The surface this nanobody covers is mostly helical, with a short loop alongside. It belongs to an HTH-like domain-containing protein from Enterobacterales. One helix presents a hydrophobic patch of phenylalanine, leucine and valine, bordered by polar and charged side chains, while the loop offers negative charge and a tyrosine. Nothing here is measured: structures and outcomes alike are predictions.

The target sequence: MKYVFIEKHQAEFSIKAMCRVLQVARSGWYAWRQRRHQINRRQQFRLVCDDAVRQTFAKAKQRYGAPRLADELPEYNIKTIAASLRRQGLRAKASRRFSPLSYREHV

The starting nanobody: EVQLVESGGGLVQPGGSLRLSCVGSGRTSGILYTGWYRQAPGQEPEFLARIYYDGLTDYADSVKGRFTISRDLAKSTVYLQMDYLKPEDTAVYYCNAELVRRGDNAWGQGTQVTVSS

Here is the predicted structure of the unmutated complex.
């Protein structure tokens, strides 16, 4: 409650003054804000990771699985990339460079 | 590695406007969110604005209504539009990117903004 009030009114009053009036430590406010930021960080991480995996997968013409994508995306480990592929329903095509002449749908 | 380069700083009269640019290069797929900070001589760094990956924004109270953060994803560029500038806005302005690796940040070298008559 007190920290939500500080967050809501920080445009109007200083953090120092609100902490004094509400009888909370400034360190307690910053610790609380850091925890909120960490939760939001996980959401942003997932969005960034999923987009990077999807874009790299498309550049590889859908031929790369998680180990090969990890070579292109060193900021993510193989398990993270694999989880992203599963979440998005992205499956690497078999290494087929040649398709039958007549049909290429759903192959 | 992510590299950030700020530009657009300079001298402007009070009440004037500037637009800062932050161009990202390198492993930009590793950026969670990008923001702006400033530091005047003898002062602690001050958070100004942040844009998240999903496009949501945060502003410091001291600049809300005068500064606007935006981005151009195709150019890997984040902007800070600064309107109604005051002498107290005089500082070095830094671009910062929070990276997917925990605890990692990228910082630009900064651009000087001077508001003086």
């Amino acid at each position: 409650m007190k920290y939500v009030f500080i967050e809501k009114h920080q445009a109007e009053f200083s953090i120092k003054a609100m902490c004094r009036v509400l009888q909370v430590a400034r360190s307690g406010w910053y610790a609380w804000r850091q925890r909120r930021h960490q939760i939001n960080r996980r959401q942003q991480f997932r969005l960034v990771c999923d987009d990077a995996v999807r874009q790299t997968f498309a550049k590889a013409k859908q031929r790369y699985g998680a180990p090969r994508l990890a070579d292109e995306l060193p900021e993510y480990n193989i398990k993270t990339i694999a989880a992203s592929l599963r979440r998005q329903g992205l499956r690497a095509k078999a290494s087929r460079r040649f398709s039958p002449l007549s049909y290429r749908e759903h192959v | 590695e992510v590299q950030l380069v700020e530009s657009g700083g300079g001298l402007v009269q009070p009440g004037g406007s500037l637009r800062l640019s932050c161009v990202g290069s390198g492993r930009t797929s590793g950026i969670l969110y990008t923001g702006w900070y400033r530091q005047a001589p003898g002062q602690e760094p001050e958070f100004l604005a942040r844009i998240y990956y999903d496009g949501l924004t945060d502003y410091a109270d001291s600049v809300k209504g005068r500064f606007t953060i935006s981005r151009d994803l195709a150019k890997s560029t984040v902007y800070l539009q600064m309107d109604y500038l005051k002498p107290e806005d005089t500082a070095v302005y830094y671009c910062n990117a929070e990276l997917v690796r925990r605890g990692d940040n990228a910082w630009g070298q900064g651009t000087q903004v001077t508001v003086s008559s």

Residues are numbered sequentially along each chain, without an antibody numbering scheme. Each trial makes substitutions in the parent sequence, meaning the best binder so far, and is compared with it.

The first trial changes L to D at position 32, in CDR1, and the probable effect on binding is a large impairment. The leucine rests against the target's R41, Q44, F45 and V48, whereas the aspartate variant has no reliable bound structure. Burying a short, charged side chain beside phenylalanine and valine presumably strips it of water and offers little in return.

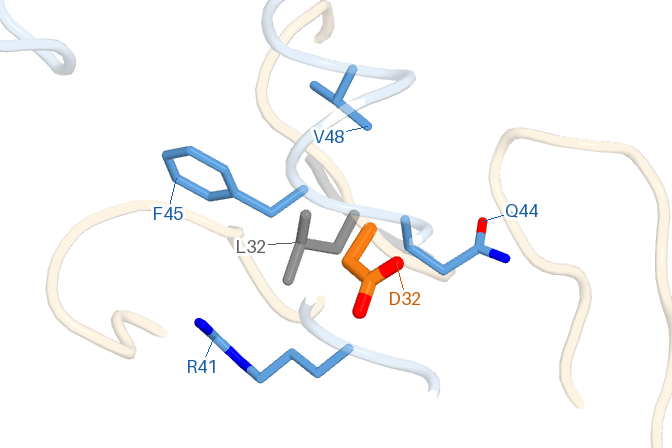
L to D at position 32, overlaid on the parent's pose, with the old side chain gray, the new one orange and target residues R41, Q44, F45 and V48 blue. Dashes in these pictures mark polar contacts in a single prediction; some don't hold up in repeat predictions, and the text doesn't count them.

R to F at position 102, in CDR3, is likely a wash. The arginine sits near the target's R41, positive against positive, and phenylalanine removes that pairing while only grazing R41. The binder also shifts: its R27 loses a salt bridge to the target's E75, while its T28 and S29 gain backbone hydrogen bonds there. Gains and losses may cancel, and R102 stays.

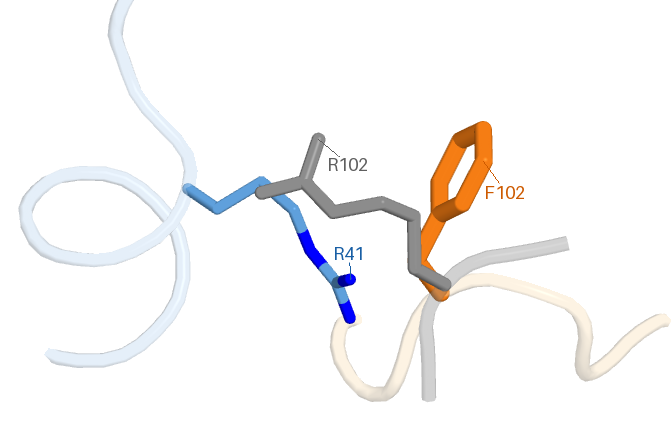
R to F at position 102 beside target R41, with the parent overlaid on the new pose.

The variant with R to Y at position 27 and Y to E at position 53 is predicted to bind far worse. In CDR1, R27 holds the target's loop at E72, P74 and E75. In CDR2, Y53 covers the target's L47 and V48 and hydrogen-bonds to D51. The variant cannot be placed with confidence. Losing the salt bridge or putting an acid beside D51 could each be responsible, and neither substitution is kept.

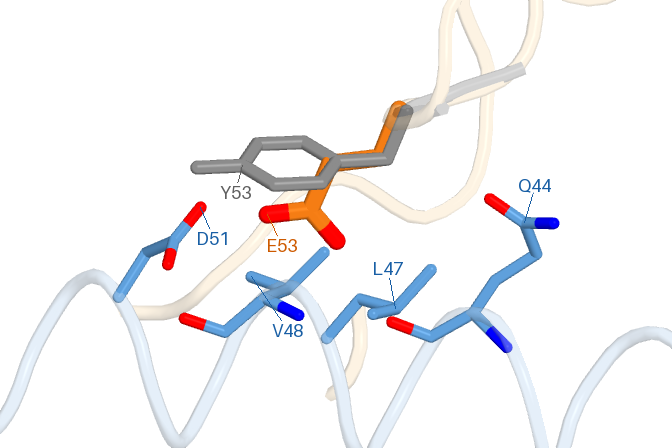
Y to E at position 53, overlaid on the parent's pose, with target Q44, L47, V48 and D51.

With G to S at position 30, in CDR1, affinity probably rises above that of the parent sequence. Glycine brushes the target's E75 and Y76, and serine is just as lightly in touch with V48 and E75. Elsewhere, the binder's R50 settles against target H37 and its V100 against V48, while its R27 and S29 give up some loop contacts. Serine may steady CDR1, being less flexible than glycine, though its own contacts do not explain the gain. S30 is carried forward.

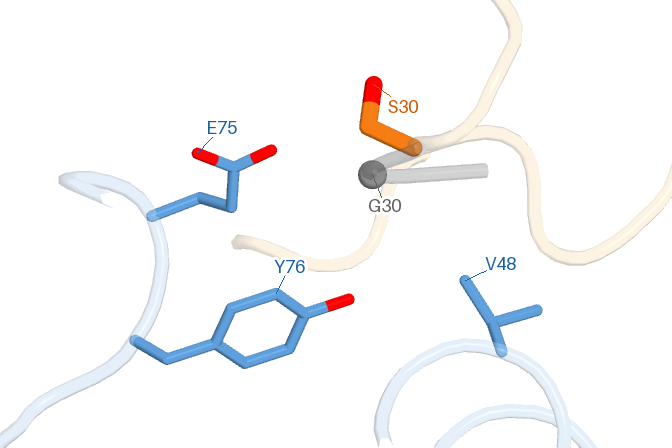
G to S at position 30, with target V48, E75 and Y76.

The bottom line on L to N at position 32 is much poorer predicted binding. Leucine's fit against the target's R41, Q44, F45 and V48 gives way to a complex too uncertain to interpret. Asparagine is neutral, so aspartate's charge was probably not the whole problem: the site seems to need a hydrophobic side chain. L32 stays.

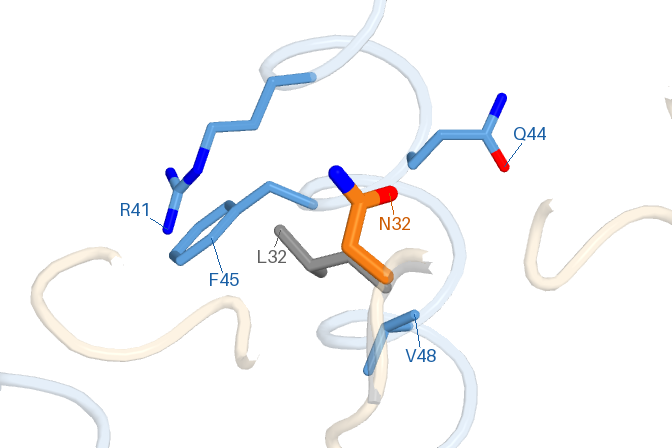
L to N at position 32, overlaid on the parent's pose, with target R41, Q44, F45 and V48.

Once S to N at position 30 and R to F at position 102 are made, the binder is expected to grip about as tightly as the parent sequence. Asparagine turns serine's light touch on the target's E75 into a hydrogen bond. Phenylalanine gives up both the repulsion and the close contact with target R41, and the binder's V100 loses its backbone hydrogen bond to that residue. The exchange appears even, and the pair is not adopted.

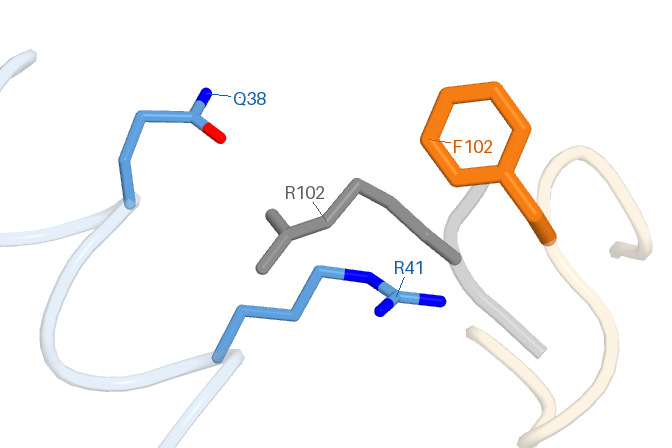
R to F at position 102, with target Q38 and R41.

R to M at position 27 brings a probable severe impairment. In the parent sequence, this arginine forms a salt bridge with the target's E75; with methionine, no dependable binding arrangement emerges. Methionine is also long and flexible but carries no charge, which suggests that the positive charge helps anchor CDR1 to the acidic loop. R27 is retained.

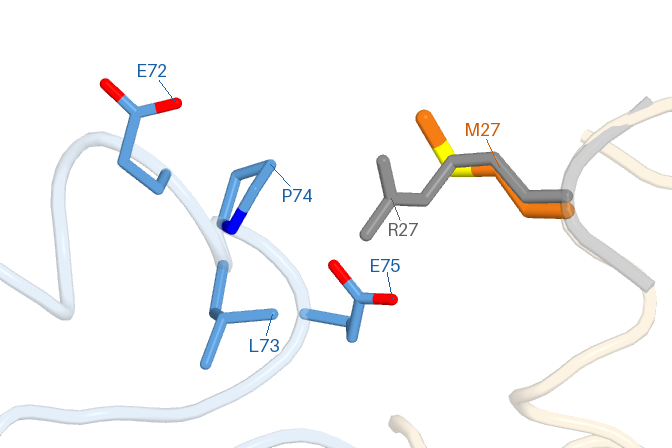
R to M at position 27, overlaid on the parent's pose, with target E72, L73, P74 and E75.

L to I at position 32 is likely to make little difference. Isoleucine keeps leucine's contacts with the target's R41, Q44 and F45, though it no longer presses on V48. Set beside the aspartate and asparagine results, this implies that hydrophobic bulk matters more here than exact branching. With no clear gain, the parent sequence keeps leucine.

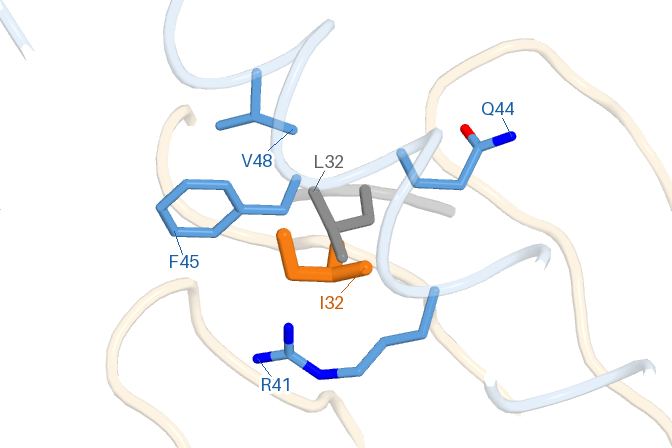
L to I at position 32, with target R41, Q44, F45 and V48.

The variant with Y to E at position 52, in CDR2, is predicted to bind worse. Tyrosine lies against the target's Q44, and glutamate keeps that contact and even adds a hydrogen bond. Nearby, however, the binder's Y33 loses its hydrogen bond to target H37. A new polar bond apparently cannot make up for a broad aromatic ring, and Y52 stays.

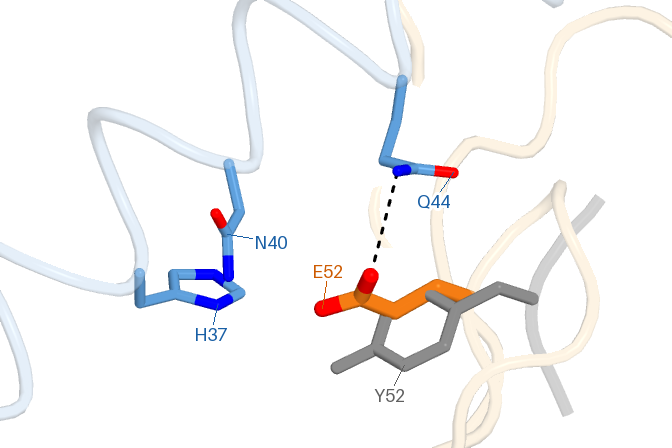
Y to E at position 52, with target H37, N40 and Q44.

With Y to L at position 53 and R to L at position 101, affinity probably sinks far below that of the parent sequence. Y53 spans the target's L47, V48 and D51, whereas R101, in CDR3, only skims the target's R41, P74 and E75. The variant's placement is unreliable. Leucine cannot reproduce tyrosine's hydrogen bond to D51, but the paired substitutions leave the cause open. Both are dropped.

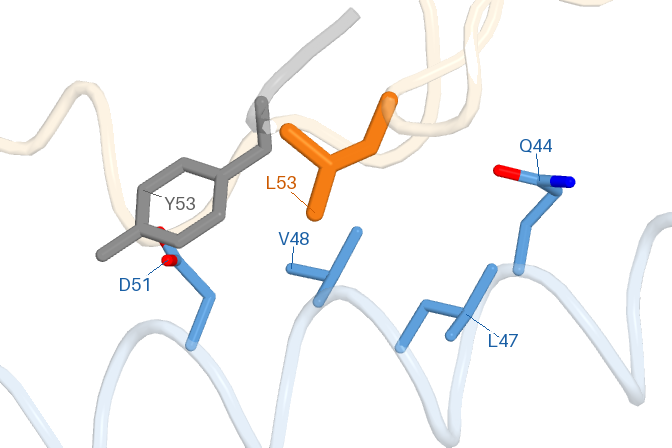
Y to L at position 53, with target Q44, L47, V48 and D51.

For R to P at position 102, the bottom line is that predicted binding is essentially unaffected. Arginine leans on the target's like-charged R41, which proline hardly reaches. The binder's V100 loses its backbone bond to R41, while framework residue D61 trades a contact with target Q10 for a salt bridge with target R33. Relieving the repulsion again seems to buy nothing overall, so R102 remains.

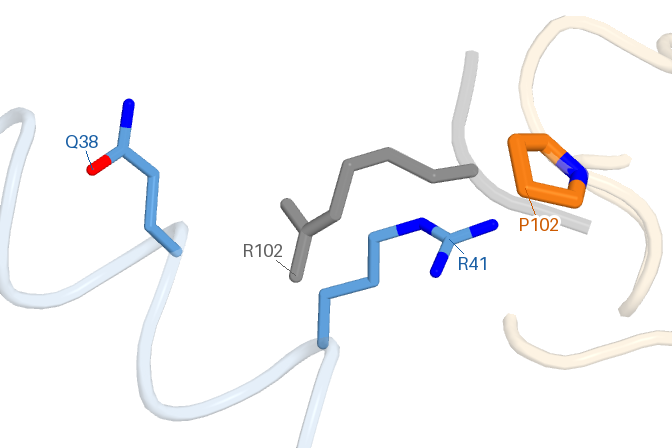
R to P at position 102, with target Q38 and R41.

Once R to Y at position 27 and L to K at position 32 are made, the binder is expected to hold the target far more loosely. The original residues supply the salt bridge to target E75 and the hydrophobic contact around F45 and V48, and the variant finds no convincing pose. Lost charge at one site and buried charge at the other are both plausible causes. The parent sequence stands.

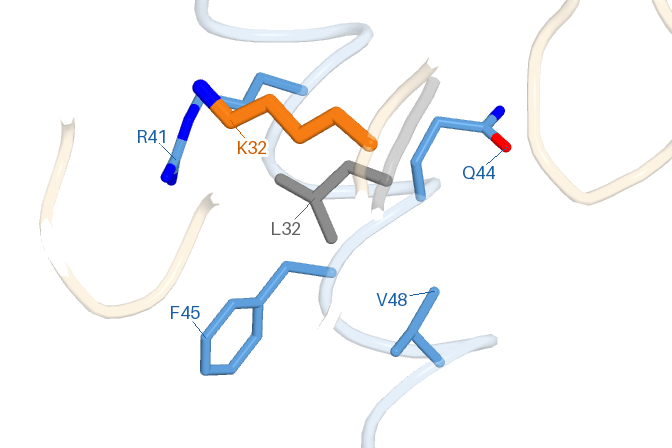
L to K at position 32, overlaid on the parent's pose, with target R41, Q44, F45 and V48.

L to Q at position 99, in CDR3, is a probable wash. Leucine hydrogen-bonds to the target's R41 through its backbone, and glutamine does the same. That likely explains why this leucine tolerates a polar replacement when the binder's L32 does not: its contact does not depend on the side chain. The substitution is not kept.

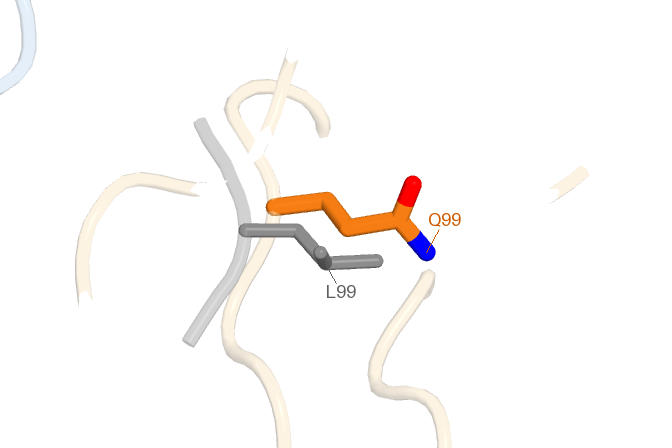
L to Q at position 99, with no target residue near enough to be drawn.

R to S at position 102 is likely a setback. Serine has only a glancing contact with the target's R41, where arginine sat snugly, and the binder shifts. Its R27 loses the salt bridge to target E75, and its L32 comes away from R41 and Q44. Since phenylalanine and proline are tolerated here, the cost may lie in this particular shift more than in losing arginine. R102 stays.

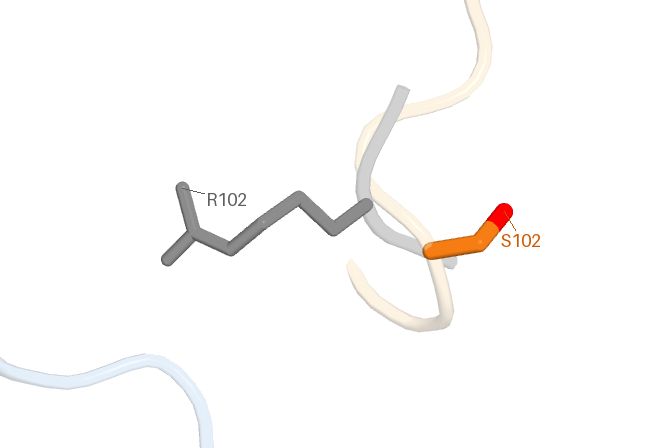
R to S at position 102, with the parent overlaid on the new pose and no target residue near enough to be drawn.

The variant with Y to L at position 33 and D to A at position 54 is predicted to bind better. In CDR1, leucine keeps tyrosine's contact with the target's H37 and R41 but drops the hydrogen bond to H37. In CDR2, alanine keeps the backbone bond to target Q44 while losing aspartate's side-chain bond to it and the contact with L47. Meanwhile, the binder's D58 gains a salt bridge, and its Y59 a backbone hydrogen bond, with the target's R33. Smaller nonpolar residues may let the binder settle more comfortably, though neither can be credited alone. Both join the parent sequence.

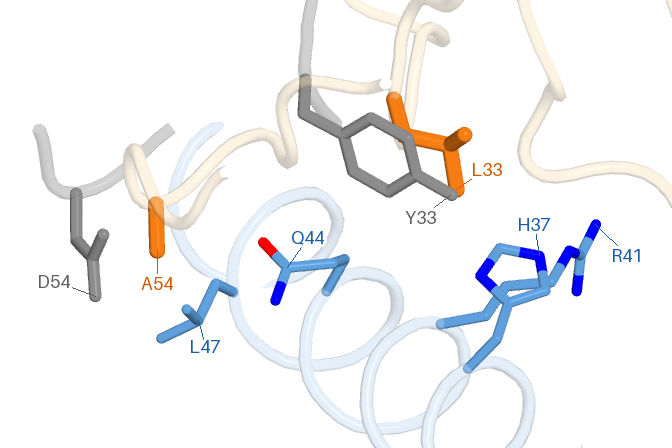
Y to L at position 33 and D to A at position 54, with target H37, R41, Q44 and L47.

With Y to H at position 52, affinity probably falls far below that of the new parent sequence. Here the tyrosine hydrogen-bonds to the target's H37 and lies across H37, N40 and Q44. Histidine retains only Q44, and the binder's L33 also loses its hold on H37 and R41. The smaller ring seems unable to span this stretch of helix, so Y52 is kept.

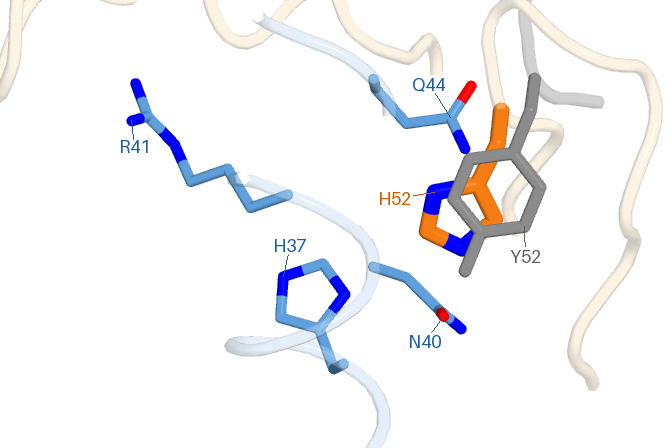
Y to H at position 52, with target H37, N40, R41 and Q44.

The bottom line on V to P at position 100, in CDR3, is improved predicted binding. Proline nestles against the target's F45, E75 and Y76 just as valine does, and the binder's E98 loses a hydrogen bond to target H37, so the contacts do not explain the gain. Proline's ring restricts the backbone and may hold CDR3 in a shape suited to binding. P100 is carried forward.

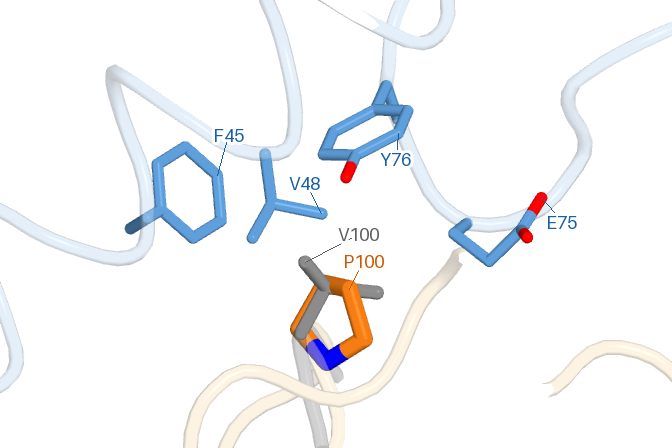
V to P at position 100, with target F45, V48, E75 and Y76.

Once L to E at position 33 and R to G at position 50 are made, the binder is expected to grip much more loosely than the parent sequence. L33 rests on the target's H37 and R41, and R50, in CDR2, also supports H37. The variant yields no trustworthy complex. Glutamate may be costly to bury, and glycine may leave a gap, but their effects cannot be separated. Neither is adopted.

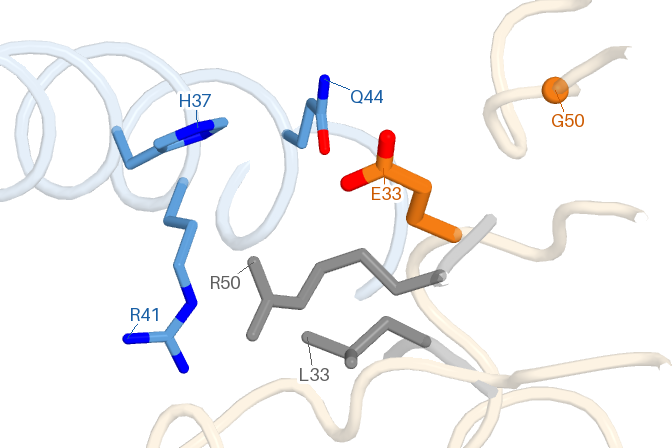
L to E at position 33 and R to G at position 50, with target H37, R41 and Q44.

The best design overall combines G to S at position 30, Y to L at position 33, D to A at position 54 and V to P at position 100. It is predicted to bind far better than the starting nanobody, with moderate confidence in the modelled interface.

Its sequence: EVQLVESGGGLVQPGGSLRLSCVGSGRTSSILLTGWYRQAPGQEPEFLARIYYAGLTDYADSVKGRFTISRDLAKSTVYLQMDYLKPEDTAVYYCNAELPRRGDNAWGQGTQVTVSS

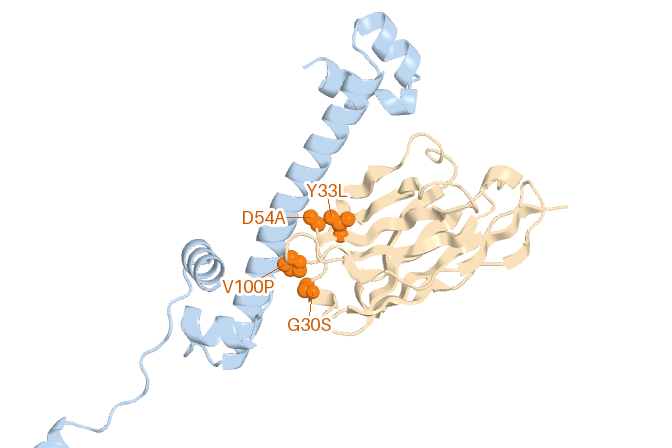
The whole final complex, with the target pale blue, the binder pale orange and the side chains that differ from the start as orange spheres.

Against this target, the predictions favor a hydrophobic center with well-placed polar anchors. Binder position 32 does best with leucine or isoleucine against the helix around target F45, and position 27 with arginine facing E75. Tyrosine is preferred at 52, reaching across the target's H37, N40 and Q44. Tyrosine at 53, covering L47 and V48 and bonding to D51, also looks worth preserving, though it is only replaced in paired substitutions. Around this center, the binder's E98 pairs with target R41, and its D58 and D61 with target R33.

The predictions also favor serine over glycine at binder position 30, proline at 100, and leucine at 33 together with alanine at 54. Position 99 accepts glutamine, and 102 accepts phenylalanine or proline, though serine there is disfavored. The main things to avoid are polar or charged residues at 32, loss of the positive charge at 27, glutamate or histidine at 52, and an acid at 33 combined with glycine at 50.